Designing a Minibinder for a Sel1 Repeat Protein

How can a small protein grip a surface where exposed aromatic rings sit among acidic and basic side chains? The rings offer nonpolar area to bury, but any charged or polar group covered along the way needs a partner to replace the water it loses. This is the problem posed by our target, a Sel1 repeat family protein from Bacteroidota. Every structure here is a computer model, so each effect on binding is a prediction rather than a measurement.

Target sequence: MTLDQFNQSLTQAQPPADVHPVLQALWYDANGNWAHAHEIAQSQEGNQPYDHLHAYLHRKEGDRFNANYWYRRAGATFFNGSLDEEWKQLVQNYCRG

Starting binder, 63 residues: MPPPTPAQRREGEELVRELVAFMAEVRARIAASGGRDARARRILARRDRQYDFYLAHGIIKPS

Predicted complex (target, then binder):
């Protein structure tokens, strides 16, 4: 699934079915369902893509302590850009995968 | 629950300092809003629970 196809999917009632679960979580987040995205992130603690997603979600809600915790666990630095930029980067990382 | 290892204890001590500093920042935001920042209040309640867990077990449990 390309980035453009994923962006087009954002107007659908359901996330794409046959994509990485982190990409599904980013779909829920974009559609205002932060809680469901967070549940997906929690489902595989210690798995780098899920931990990075987890960090982003806490940064988005303003919980810098939890965000820092999960960035360190993911082996990533605290993202130095807008929330939209990080969302797009995460989407691109898992659209190829 | 098993007692923390020395490495877990050192991590908990460092994380709790970060946690306390962040809690103070969040309290300041709540005070500046006259208590009306509901998101900040939820974040503070989450951190209070993590702090209580630390006092009981010597480790920080993320949420």
């Amino acid at each position: 699934m390309t980035l453009d196809q994923f962006n087009q999917s954002l107007t659908q009632a359901q996330p794409p079915a046959d994509v990485h679960p982190v990409l599904q979580a980013l779909w829920y987040d974009a559609n205002g369902n932060w809680a469901h995205a967070h549940e997906i992130a929690q489902s595989q603690e210690g798995n780098q893509p899920y931990d990075h997603l987890h960090a982003y979600l806490h940064r988005k809600e303003g919980d810098r302590f939890n965000a820092n915790y999960w960035y360190r666990r993911a082996g990533a630095t605290f993202f130095n850009g807008s929330l939209d930029e990080e969302w797009k980067q995460l989407v691109q990382n898992y659209c190829r995968g | 629950m098993p007692p923390p290892t020395p490495a877990q204890r050192r991590e908990g001590e460092e994380l709790v300092r970060e946690l306390v500093a962040f809690m103070a920042e969040v309290r300041a935001r709540i005070a500046a809003s006259g208590g009306r920042d509901a998101r900040a209040r939820r974040i503070l309640a989450r951190r209070d629970r993590q702090y209580d867990f630390y006092l009981a077990h010597g480790i920080i449990k993320p949420s």

The binder presents two helices and a terminal loop. The first helix lies against the target's Arg64, Phe65 and Tyr69, the second faces its acidic Glu61 and Asp63, and the loop reaches its His58, Asn66 and Trp70. All mutations are in the binder, and each variant is built on and compared with the running best, initially the starting design.

Variant 1. L15F enlarges a first-helix leucine that touches target Tyr69. The variant ranks worse and is dropped. The model cannot place it reliably on the target, so we can only suspect that a rigid ring fits here less well than leucine.

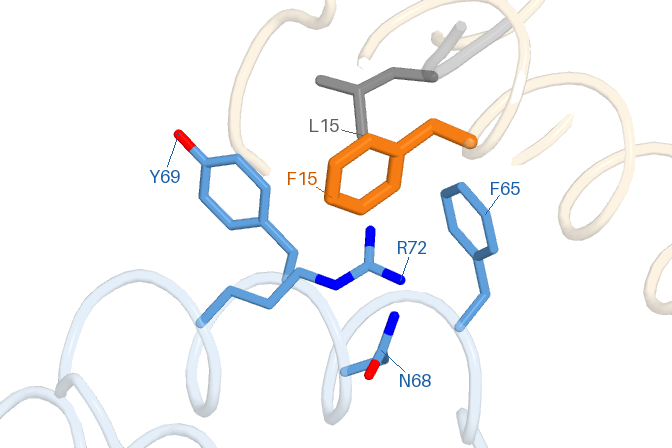
L15F near target Phe65, Tyr69 and Arg72, with the old side chain gray, the new one orange and the target's residues blue. The close-ups each come from a single predicted structure, whose polar contacts are dashed; the text counts only contacts that most of the models share.

Variant 2. E18P/F22M alters two first-helix residues: Glu18 touches target Phe65 and pairs with Arg72, while Phe22 covers target Asp63, Arg64 and Phe65. Computed binding goes down, and no dependable complex emerges. Proline removes the charge and tends to disrupt helices, and methionine lacks a flat aromatic face. Either could be responsible.

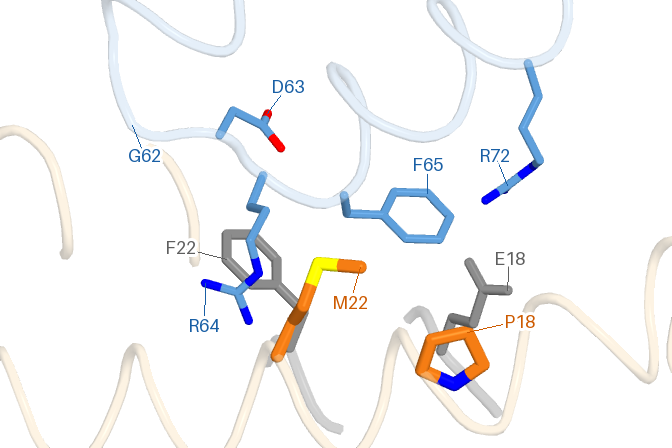
E18P/F22M near target Asp63, Arg64, Phe65 and Arg72.

Variant 3. R39K/I43A shortens two second-helix residues, which contact target Glu61 and Asp63, respectively. This design is less likely to bind, by the model, and its position is uncertain. Reduced coverage of the acidic patch is a plausible cause, though the two effects cannot be separated.

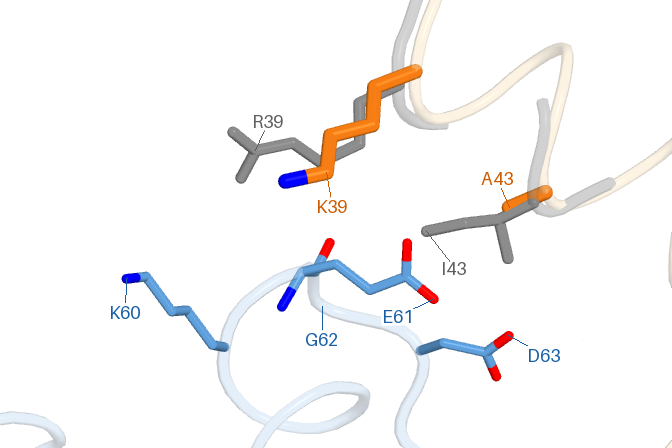
R39K/I43A beside target Glu61, Gly62 and Asp63.

Variant 4. L19M/Q50T changes one residue on each helix, both touching target Phe65. The variant is expected to be a stronger binder and becomes the running best. Both new side chains keep that contact, and Thr50 also reaches target Asn66. The binder shifts, bringing its Arg46 against target Asn66 and its Phe53 against target Tyr69 and Trp70, while its Leu15 leaves Tyr69, Glu18 leaves Arg72 and Phe22 leaves Asp63. Flexible methionine may mold better to the Phe65 ring, but neither mutation can be credited alone.

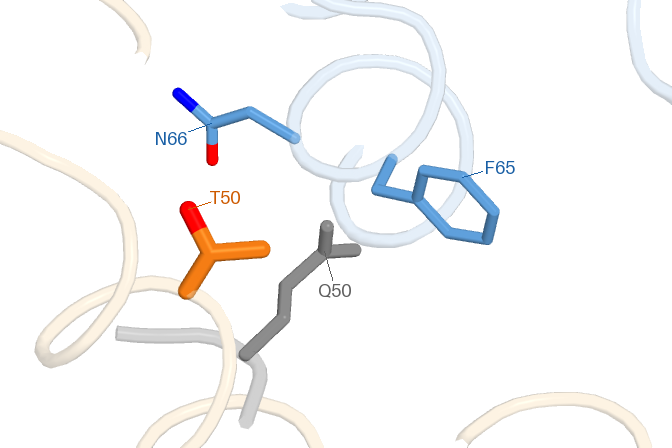
Q50T beside target Phe65 and Asn66, with the old binder overlaid on the new pose.

Variant 5. T50Q/S63H restores glutamine where threonine touches target Phe65 and Asn66, and replaces the terminal serine, which currently has no stable contact. The pair is predicted to stabilize the complex and is carried forward. Gln50 hydrogen-bonds to target Asn66, and His63 makes backbone hydrogen bonds with target His58 and Asn66. The binder shifts again, recovering the first-helix contacts it had lost and giving up those gained by its Arg46 and Phe53. A better anchored tail may help, although both mutations and the movement come together.

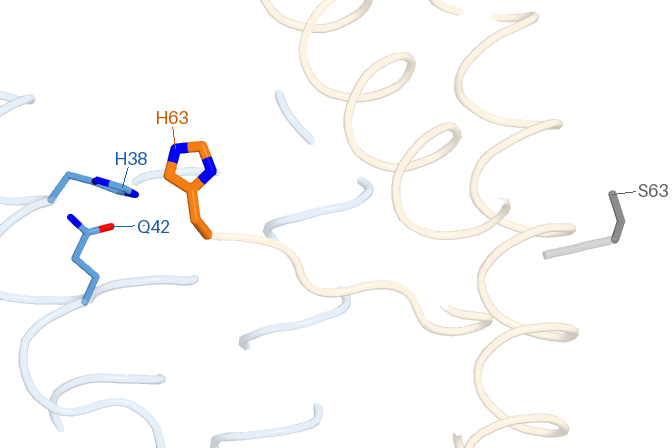
S63H near target His38 and Gln42, with the old binder overlaid on the new pose.

Variant 6. R47K replaces a second-helix arginine that forms a salt bridge with target Asp63, touches Phe65 and hydrogen-bonds to Asn66. Computed binding goes up, and Lys47 joins the running best. Lysine makes the same interactions, so the contacts do not explain the gain. Perhaps its smaller charged tip fits more easily.

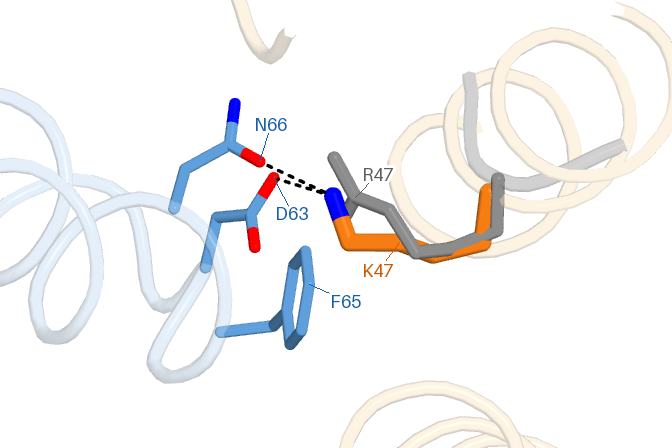
R47K among target Asp63, Phe65 and Asn66.

Variant 7. F53W enlarges a second-helix ring that now has no lasting contact with the target. The variant ranks far worse and has no reliable docked arrangement. No lost contact accounts for this, but tryptophan might disturb the binder's own packing.

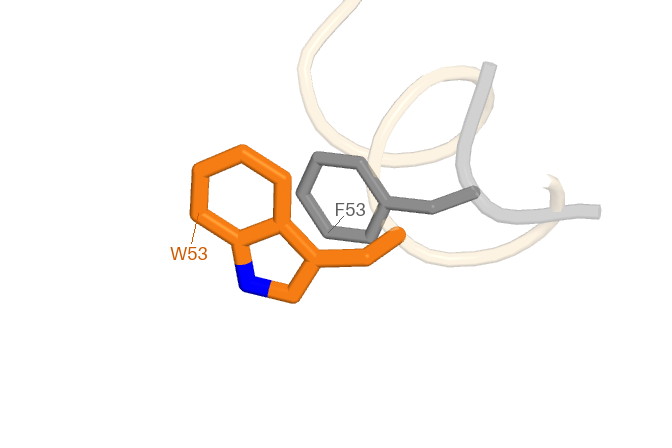
F53W, with no target residue close enough to be drawn.

Variant 8. L15F is tried on the current background, where Leu15 touches target Phe65 and Tyr69. It is expected to be a much weaker binder. Yet Phe15 keeps both contacts and adds target Arg72, while binder Arg39 gains a hydrogen bond to the backbone of target Glu61. Added contacts need not mean a better fit, and both tests suggest that the ring is too bulky or rigid here.

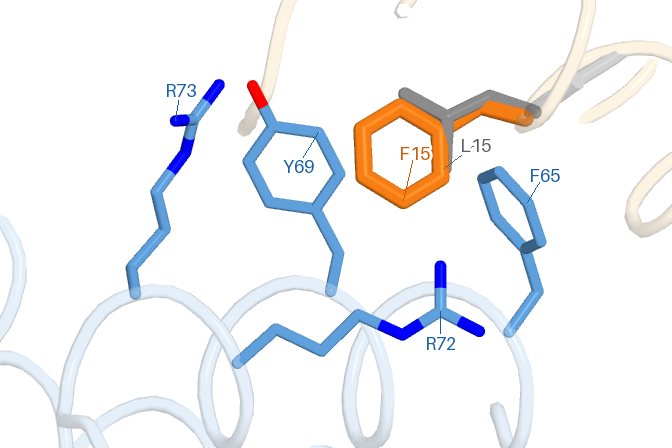
L15F among target Phe65, Tyr69, Arg72 and Arg73.

Variant 9. E11D/K47R shortens the first-helix glutamate paired with target Arg73 and returns arginine to the position contacting target Asp63, Phe65 and Asn66. Computed binding drops steeply, leaving the placement unresolved. Undoing variant 6 probably contributes, and aspartate may also fall short of Arg73.

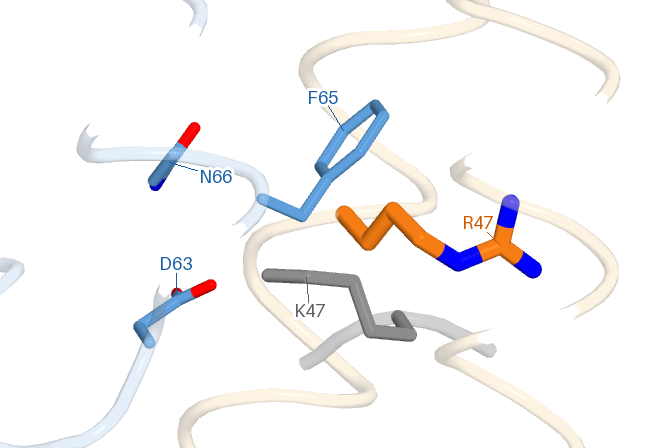
The K47R mutation beside target Asp63, Phe65 and Asn66.

Variant 10. M19K puts a positive charge where methionine rests against target Phe65. The model finds this variant much less likely to bind and gives it no trustworthy position. Leucine and methionine both work in the predictions, so the likely cost is burying a charge in a nonpolar contact.

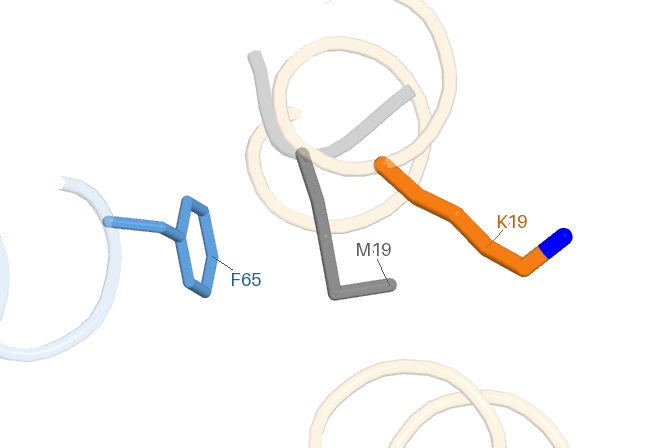
M19K next to target Phe65.

Variant 11. E25F replaces the first-helix glutamate that forms a salt bridge with target Arg64. It is predicted to destabilize the complex greatly, and no convincing arrangement is found. Aromatic rings can stack on arginine, but here that apparently cannot substitute for an opposite charge.

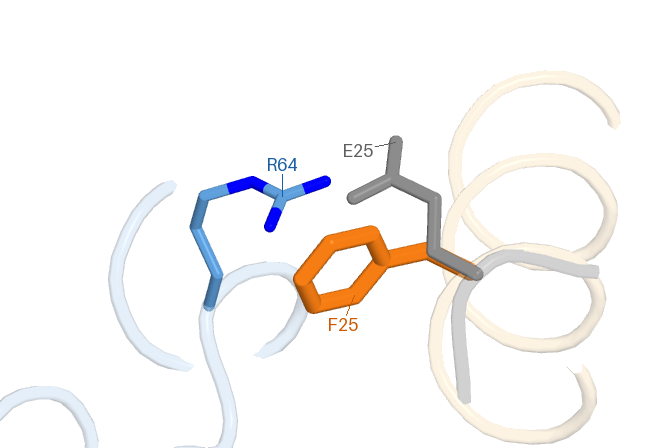
E25F next to target Arg64.

Variant 12. E14L swaps acid for hydrocarbon at a first-helix position without a steady target contact. The design ranks better and becomes the running best. Leu14 makes no steady contact either, so the benefit is presumably indirect, perhaps through a more stable helix with less repulsion among neighboring glutamates.

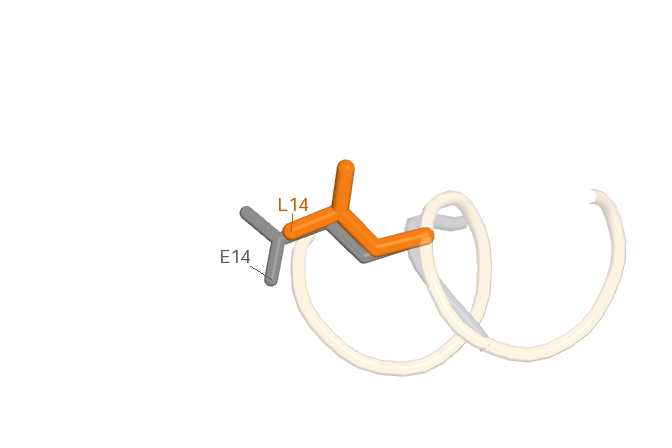
E14L, with no target residue near enough to be shown.

Variant 13. I43K introduces a charge where isoleucine lies against target Gly62 and Asp63. Computed binding falls sharply, and the model no longer settles on a complex. Although the patch is acidic, binder Arg46 and Lys47 already pair with it. Another cation may crowd them while sacrificing isoleucine's snug fit.

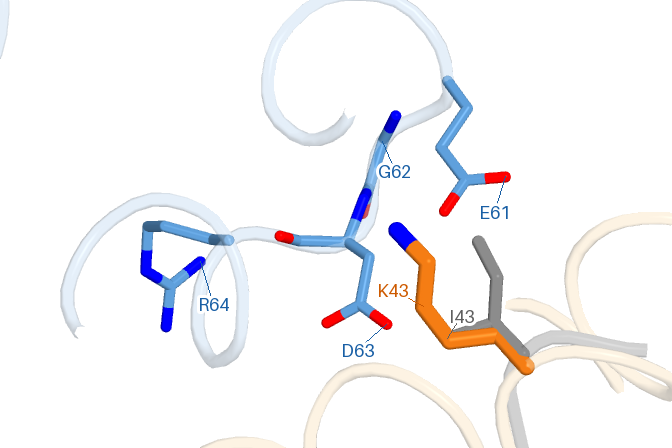
I43K near target Glu61, Gly62, Asp63 and Arg64.

Variant 14. I60W/H63S changes the terminal loop, where Ile60 touches target Phe65 and His63 makes backbone hydrogen bonds with target His58 and Asn66. A much weaker binder is expected. Still, Trp60 adds target Tyr69, and Ser63 extends the hydrogen bonding to target His54 and Trp70. Binder Arg39 and Pro62 also gain contacts, with target Glu61 and Trp70, respectively. These additions do not explain the decline, which could stem from either mutation.

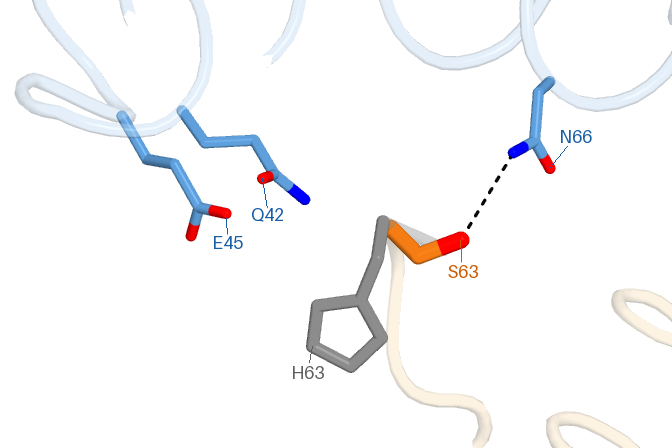
H63S near target Gln42, Glu45 and Asn66.

Variant 15. F22H places a smaller, polar ring where phenylalanine covers target Asp63, Arg64 and Phe65. This variant ranks far worse. His22 hydrogen-bonds to the backbone of target Gly62 but loses Phe65, while binder Arg39 comes to touch target Glu61. The new bond probably cannot repay the lost aromatic contact.

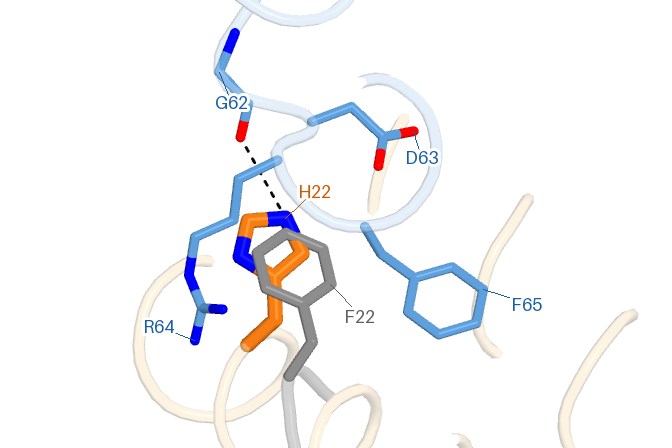
F22H among target Gly62, Asp63, Arg64 and Phe65.

Variant 16. Q50L replaces the glutamine that hydrogen-bonds to target Asn66. The change is predicted to destabilize the complex severely, and the binder's location becomes uncertain. Glutamine and threonine, both found in improved designs, are polar, whereas leucine may cover Asn66 without offering it a partner.

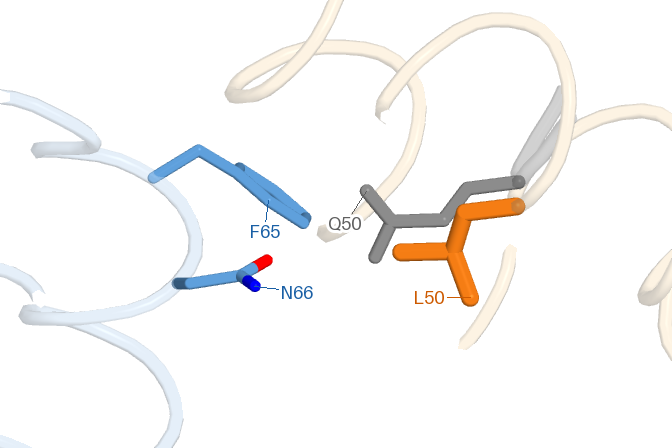
Q50L beside target Phe65 and Asn66.

The overall best is variant 12, which carries E14L/L19M/R47K/S63H. It ranks far better than the starting design, and its interface is modeled with confidence.

Final binder: MPPPTPAQRREGELLVREMVAFMAEVRARIAASGGRDARARRILARKDRQYDFYLAHGIIKPH

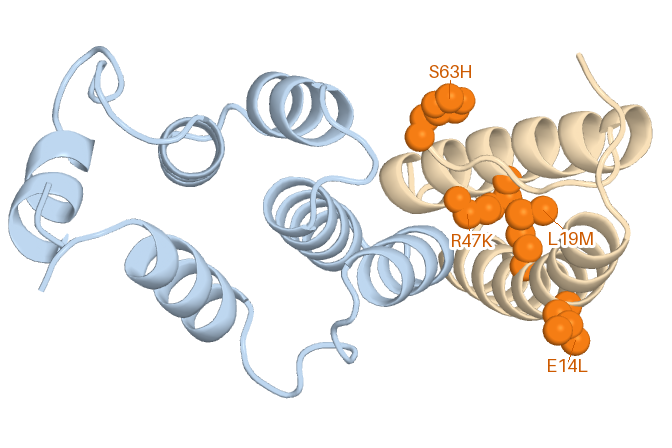
The final complex, with the target pale blue, the binder pale orange and side chains that differ from the start shown as orange spheres.

The predictions favor a nonpolar collar around target Phe65, formed by binder Leu15, Met19, Phe22 and Ile60, with Leu15 and Pro62 also covering target Tyr69. Around this center they favor matched charges: binder Glu18 and Glu25 opposite target Arg72 and Arg64, and binder Arg46 and Lys47 at the target's Glu61/Asp63 patch, with nonpolar Ile43 alongside. Lysine is preferred to arginine at binder position 47. Target Asn66 is best served by hydrogen bonds, supplied by binder Lys47, Gln50 and the backbone of His63. Away from the contacts, leucine is preferred to glutamate at binder position 14.

Within the binder, the predictions argue against extra aromatic bulk at 15 or 53, lysine at 19 or 43, a polar ring at 22, and hydrophobic replacements for Glu25 or Gln50. They reward side chains that match the size and polarity of their surroundings more than those that simply add contacts.